Client: The target is a winged helix family transcriptional regulator from Flavobacteriaceae, possibly just one domain of it: MSNNNIYSNEVVFCNLKVDINKKKFFVDSKEVKLPKKEFKIIKLLISNPEKVFERKEIFDVVWGNDVIVGERTLDVHIRKLRKKIGGDYIRTIKGVGYALV

My starting design is an 83-residue minibinder: MTEKELRKFTKKQLLEMKIAMAKLAMILFPDNKKNFKAFKEFAEDMMFDAKEETQQDIDDIVDNMMFYQKQHKKAAKEKAARQ

Computed backbone of the complex, before any changes:
């Protein structure tokens, strides 16, 4: 329907906010500092809430195609991210991937 | 060196500094800049919250290091088979 993200520097979902240009992330309007991979992950998930991003898609976007990474790498970063955002925002779809809900 | 011995040595060294991680990576999977960079980035991400580093974070770093060592051994075996 609408695609106003071209004009928006911010992506908001519930109490989560990503500032795209400043590469900053907020929970309840308070900045939460994230390492690069965690930021890339939440930026991807918040771009399309409720979409199940497949593991391969997340790996391609966050790590790229020119390096081999272990399959657990994504799960470890999701664990770290979950600790920082609280609640049950990130849902595991077993065998498929992850969604922000 | 056994994985158990590596885990003990690696935890102590990872708690001390990045230099220990770099030395271990050079021993375990030498001559692969991409794998070294990938491991280094993983370790840095896990240690981002260094004040409250958990045993789980250290174990994840060791597991990641072992993953790249296995990749290195596999690649070396395949290269030897081709001569």
């Amino acid at each position: 329907m609408s695609n106003n993200n071209i004009y928006s520097n911010e992506v908001v979902f519930c109490n989560l906010k990503v500032d795209i240009n400043k590469k900053k992330f907020f929970v309840d309007s308070k900045e939460v500092k994230l390492p690069k991979k965690e930021f890339k992950i939440i930026k991807l998930l918040i771009s399309n809430p409720e979409k199940v991003f497949e593991r391969k898609e997340i790996f391609d976007v966050v790590w790229g195609n020119d390096v081999i990474v272990g399959e657990r790498t994504l799960d470890v970063h999701i664990r770290k991210l979950r600790k920082k955002i609280g609640g049950d925002y990130i849902r595991t779809i077993k065998g498929v991937g992850y969604a922000l809900v | 060196m056994t994985e158990k011995e590596l885990r003990k040595f690696t935890k102590k060294q990872l708690l001390e500094m990045k230099i220990a991680m770099a030395k271990l990576a050079m021993i375990l999977f030498p001559d692969n800049k991409k794998n070294f960079k990938a491991f280094k980035e993983f370790a840095e991400d896990m240690m981002f919250d260094a004040k409250e580093e958990t045993q789980q974070d250290i174990d994840d770093i060791v597991d990641n290091m072992m993953f790249y060592q296995k990749q290195h051994k596999k690649a070396a075996k395949e290269k030897a088979a081709r001569q």

What does the site look like?

Consultant: It is rich in positive charge. The target presents K37, R72, R79, K80, K83 and K84 around a helical patch of T73, V76 and H77, with loops at K33 to P35 and N65 to G70. The binder's third and fourth helices meet the charges with E41, D49, D57, D60 and D63. Its F42 and M46 cover the patch, while F48 and F67 each rest on a loop. All structures and binding outcomes here are computational estimates, and none has been measured.

Client: Each variant builds on the best design so far, the template. Would you keep Y68H, in the binder's fourth helix, or drop it?

Consultant: Keep it; predicted binding improves, and it becomes the template. The tyrosine hydrogen-bonds to the backbone of target I68, whereas the smaller histidine only grazes that residue. Binder Q71 now settles against I68, which may compensate, though the contacts don't clearly explain the gain.

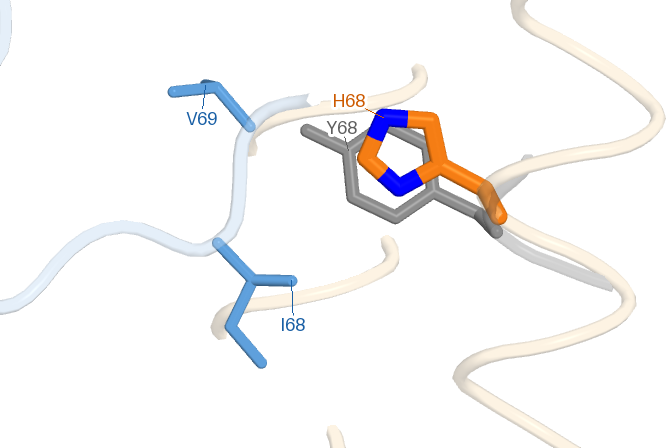
Y68H beside target I68 and V69, with the old side chain in gray, the new one in orange and target residues in blue. Dashes in these pictures mark polar contacts in a single prediction; a bond that most other predictions lack is treated as absent in the text.

Client: Does a variant with E52D in a binder loop and N64Q in the fourth helix retain, exceed or fall short of the template's binding?

Consultant: It falls short in the prediction, so the template stays. The shorter aspartate gives up E52's salt bridge to target K83, while the longer glutamine reaches target T73 with a hydrogen bond. Binder Q71 also leaves target I68. With both swaps made together, neither can take the blame alone.

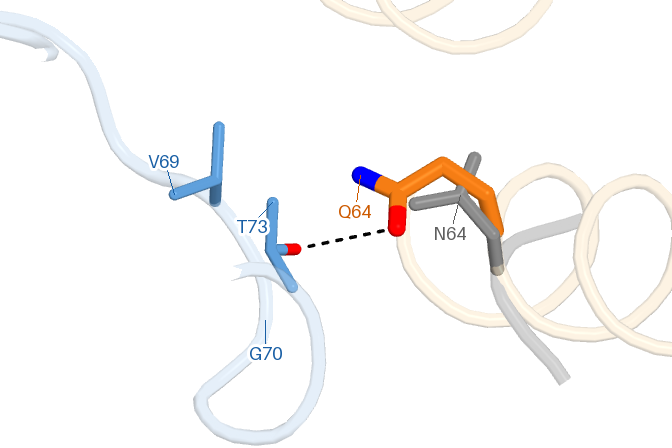
N64Q near target V69, G70 and T73.

Client: Is the T10S variant, changed in a binder loop, a stronger binder than the template?

Consultant: No, it is predicted to be much weaker, and T10 stays. Neither threonine nor serine has a lasting contact with the target. Elsewhere, binder E52 loses its salt bridge to target K83, and binder D45 gains contact with target H77. Threonine's extra methyl may help shape the loop, but the contacts don't account for so large a loss.

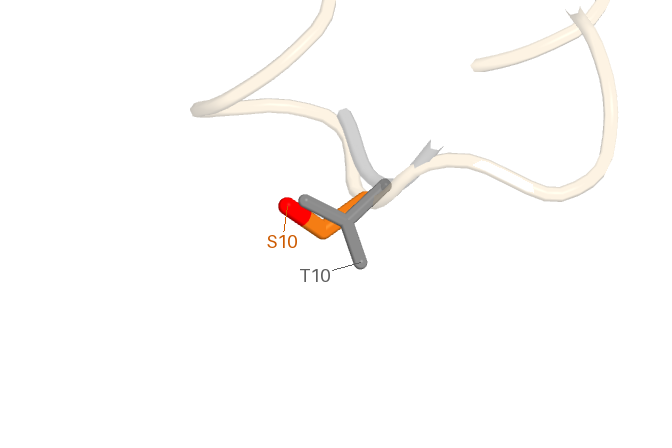
T10S, with no target residue close enough to be drawn.

Client: True or false: combining L24E in the second helix, E52D in the loop and Q56E in the fourth helix would outperform the template.

Consultant: True, it is expected to bind better, and all three swaps enter the template. Binder Q56 merely lies against target R79; glutamate keeps that contact and adds salt bridges to R79 and K83. Binder D52 only brushes K83, E24 makes no steady contact, and N35 gains a hydrogen bond to the backbone of target I68. An added acid among basic residues is a plausible reason, although Q56E is not tested alone.

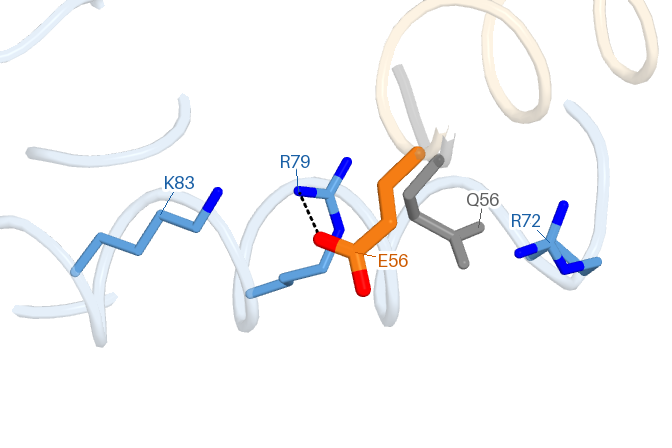
Q56E with target R72, R79 and K83.

Client: Would you keep or drop K18M in the second helix together with H72T in the fourth?

Consultant: Keep them; modelled binding improves, making this the template. Neither binder position engages the target before or after. Binder A38 and F39 actually lose contact with target V69, and binder E56 loses its bridge to target K83. The contacts don't explain the gain, which might arise within the binder's own fold.

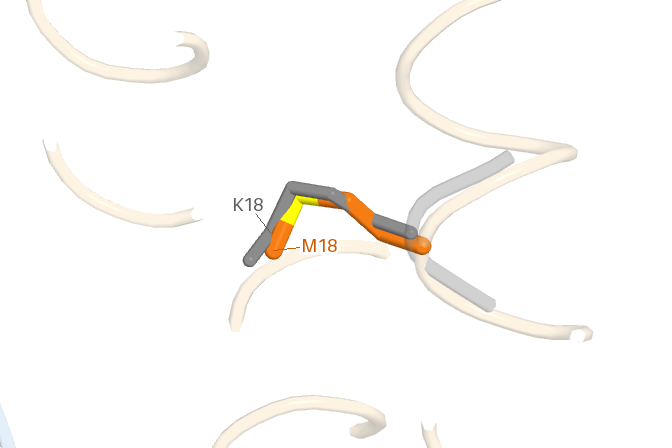
K18M, with no target residue near enough to show.

Client: Does E41W, in the third helix, match, exceed or fall short of the template?

Consultant: It falls far short in predicted binding, so E41 stays. The glutamate both lies against target K37 and forms a salt bridge with it. Tryptophan still touches the lysine but cannot pair with its charge, which suggests that bulk is no substitute for an acid here.

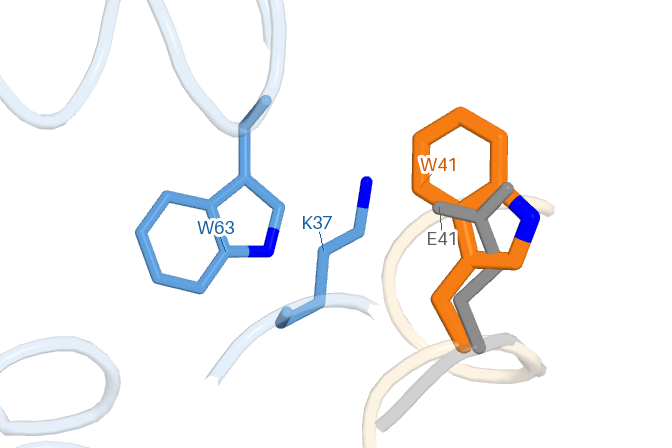
E41W beside target K37 and W63.

Client: Does A25S, in the second helix, make a stronger binder?

Consultant: No, the two are computed to be about equivalent, and the template keeps A25. Neither side chain holds a contact with the target. Binder E56 regains its salt bridge to target K83 without evident benefit, so that pairing may matter little.

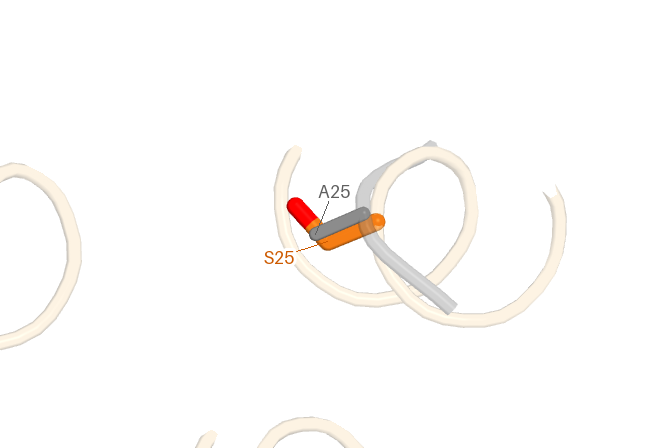
A25S, with no target residue within drawing distance.

Client: True or false: F42Y and D49Q in the third helix, plus D60Y in the fourth, would beat the template.

Consultant: False; the variant is predicted to underperform badly and is set aside. It cannot be placed reliably on the target, so I can only describe what is at stake. In the template, F42 covers target T73 and V76, D49 pairs with target K80 and K84, and D60 pairs with target R72 and R79. Removing both acids while adding a hydroxyl to a packing ring could disrupt the centre of the interface.

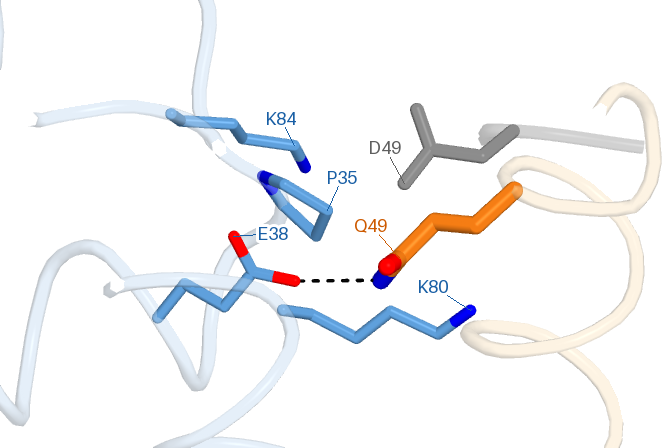
D49Q with target P35, E38, K80 and K84.

Client: And A22S, in the second helix: keep or drop?

Consultant: Either way; predicted binding hardly shifts, and the template is unchanged. The position has no stable contact with the target as alanine or serine, so the added hydroxyl appears to have nothing to offer there.

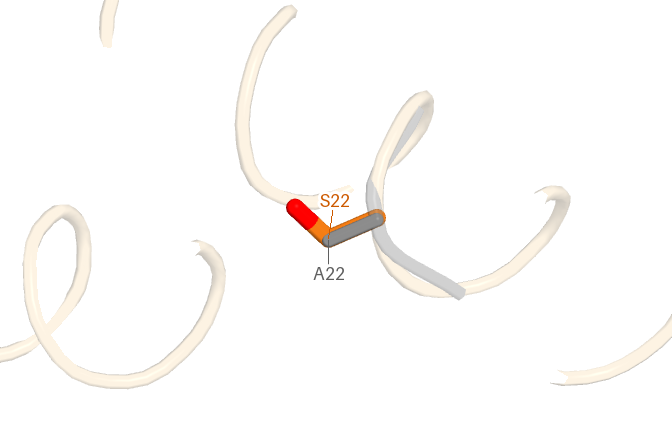
A22S, with no target residue close enough to appear.

Client: Does F67L, in the fourth helix, retain the template's binding, exceed it or fall short?

Consultant: It falls short, as modelled, so F67 stays. The ring spans target I68, V69 and G70, while leucine reaches only I68 and V69. Contacts also shift elsewhere, with binder F42 coming off target V76. A broad, flat ring probably covers this loop better than a smaller, branched side chain.

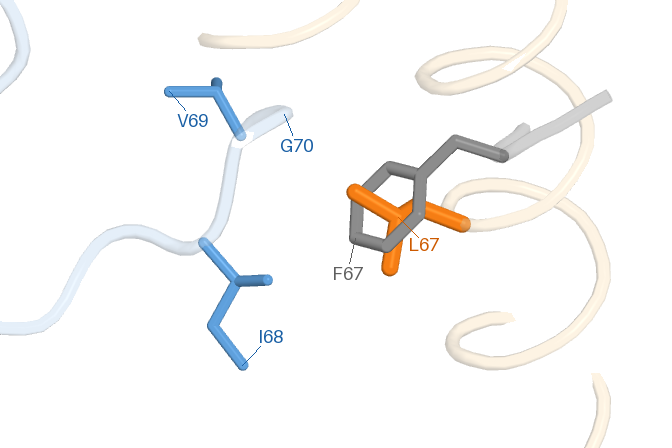
F67L against target I68, V69 and G70.

Client: Is a variant with F48Y and D49E in the third helix and F67H in the fourth a stronger binder?

Consultant: No, far weaker by prediction, and it is not carried forward. No trustworthy bound arrangement emerges, so its contacts are unknown. The swaps make the rings that rest on target K33 to P35 and I68 to G70 more polar, and lengthen the acid that meets target K80 and K84. Each looks modest, but together they alter separate footholds, and any could be responsible.

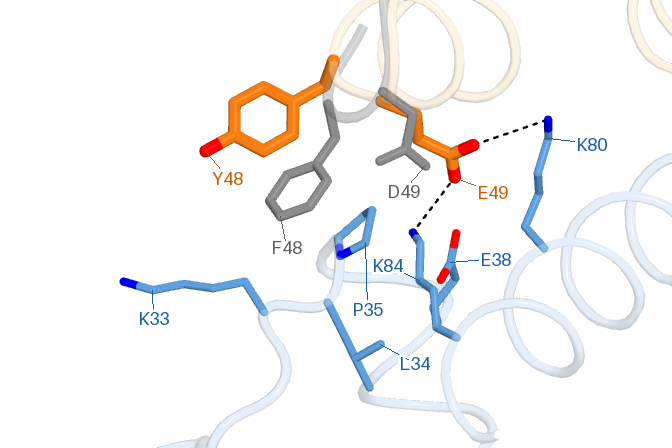
D49E and F48Y with target K33, L34, P35, E38, K80 and K84.

Client: True or false: K23E, in the second helix, would outperform the template.

Consultant: False, the two are expected to roughly tie, and K23 stays. Neither residue engages the target. Making the binder more negative seems to do little when the new acid has no partner.

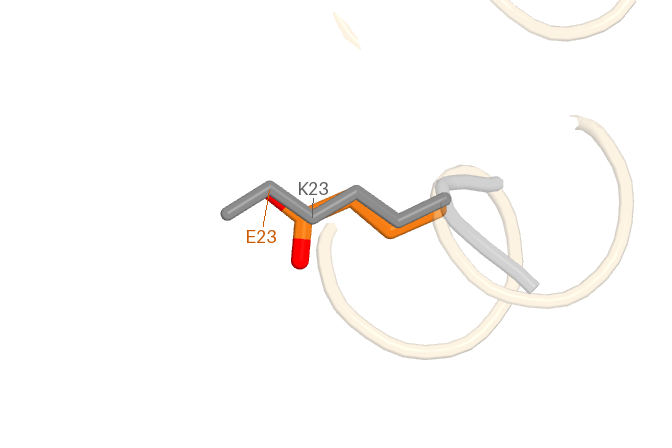
K23E, with no target residue near enough to draw.

Client: Would you keep T54Q in the loop combined with E56D and Q71I in the fourth helix?

Consultant: Drop it; computed binding suffers greatly. Binder Q54 gains a hydrogen bond to target K83, and I71 skims target I68 just as the glutamine does. The shorter D56, however, loses the salt bridge to target R79 and scarcely reaches it. Length may matter as well as charge at 56, though the other swaps could contribute.

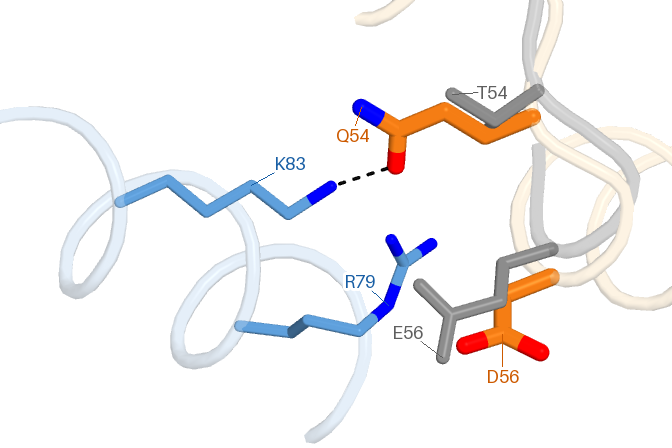
E56D and T54Q near target R79 and K83.

Client: Take N35Q and F48E in the third helix with D63E in the fourth. Does that match, exceed or fall short of the template?

Consultant: It is predicted to fall short, so the template stands. Binder Q35 preserves the backbone hydrogen bond to target I68, and E63 preserves the salt bridge to target R72. Binder E48 still touches target P35 but gives up K33 and L34, gaining a bridge to K84 while approaching the like charge of target E38. Lost ring packing and repulsion may outweigh that bridge, but the swap is not isolated.

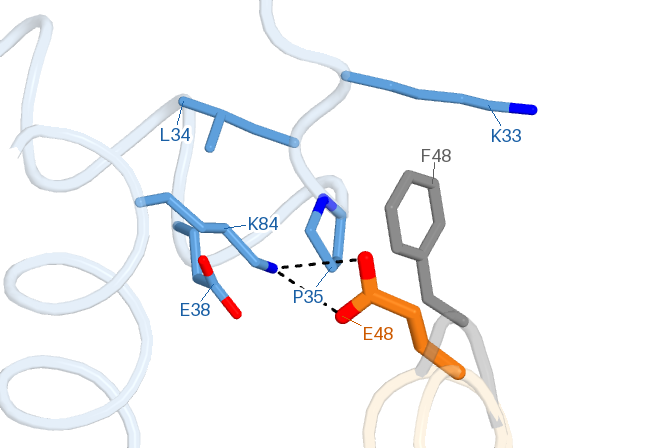
F48E among target K33, L34, P35, E38 and K84.

Client: Do F39Q and D49E in the third helix, with E56Y in the fourth, give a stronger binder?

Consultant: No, a much weaker one in the model, and none is adopted. Binder Q39 loses a faint contact with target I68, while E49 keeps the bridges to target K80 and K84. Binder Y56 cannot form the salt bridge with target R79 and hardly meets it. This again points to glutamate at 56, with the same caution about combined swaps.

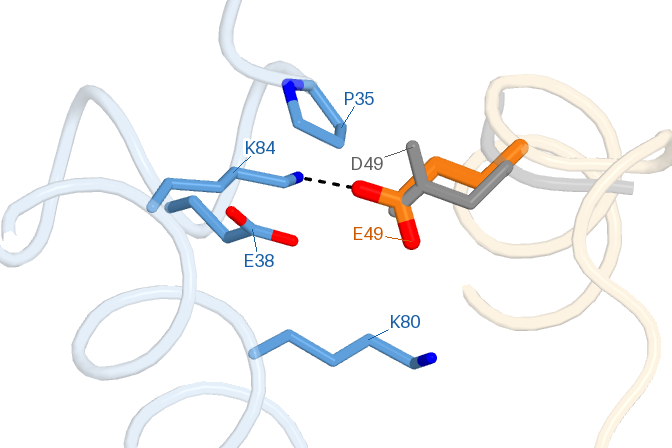
D49E with target P35, E38, K80 and K84.

Client: True or false: F42H and F48E in the third helix, with D60H in the fourth, would outperform the template.

Consultant: False; it is expected to do far worse, and the template holds. Binder H42 keeps target T73 but loses V76, and binder E48 retains only a glancing contact with target P35. Binder H60 lies against target R72 and V76 without the aspartate's bridges to R72 and R79. Losing nonpolar cover and charge pairing together probably explains the drop.

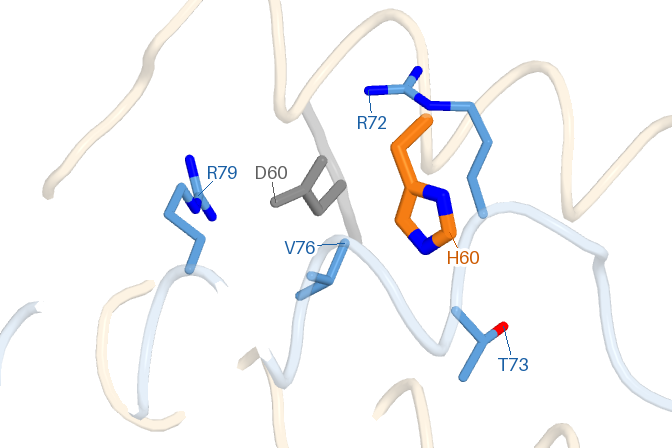
D60H with target R72, T73, V76 and R79.

Client: Which design comes out best overall?

Consultant: The template carrying K18M, L24E, E52D, Q56E, Y68H and H72T. It is predicted to bind far better than the start, with a confidently modelled interface. Its sequence is: MTEKELRKFTKKQLLEMMIAMAKEAMILFPDNKKNFKAFKEFAEDMMFDAKDETQEDIDDIVDNMMFHQKQTKKAAKEKAARQ

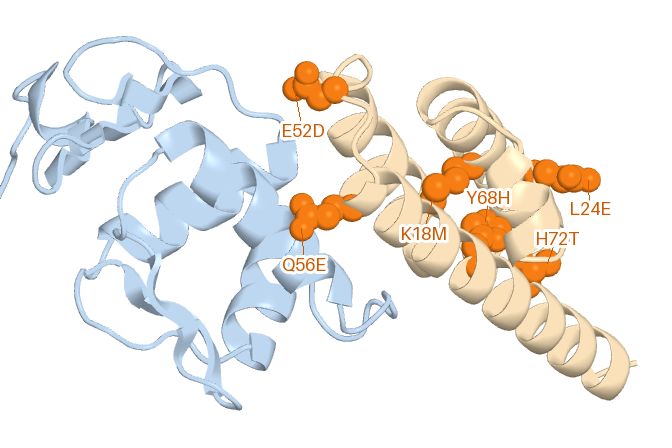
The final complex, with the target in pale blue, the binder in pale orange and side chains that differ from the start as orange spheres.

Client: So what does this target want from a binder?

Consultant: The predictions favor acids placed to reach its basic residues: binder E41 for target K37, D49 for K80 and K84, E56 for R79, D57 for R79 and K80, D60 for R72 and R79, and D63 for R72. They also favor nonpolar cover, with binder F42 and M46 around target V76, F48 on the P35 loop and F67 on the I68 loop, whose backbone hydrogen-bonds to binder N35. Single swaps support E41 and F67; the rest is inferred from combined swaps or contacts.

They weigh against removing those acids, shortening E56, or making the phenylalanines smaller or more polar. Away from the interface, binder positions 22, 23 and 25 tolerate the swaps tried, but the predictions favor keeping T10, so a residue without target contacts is not automatically free to change.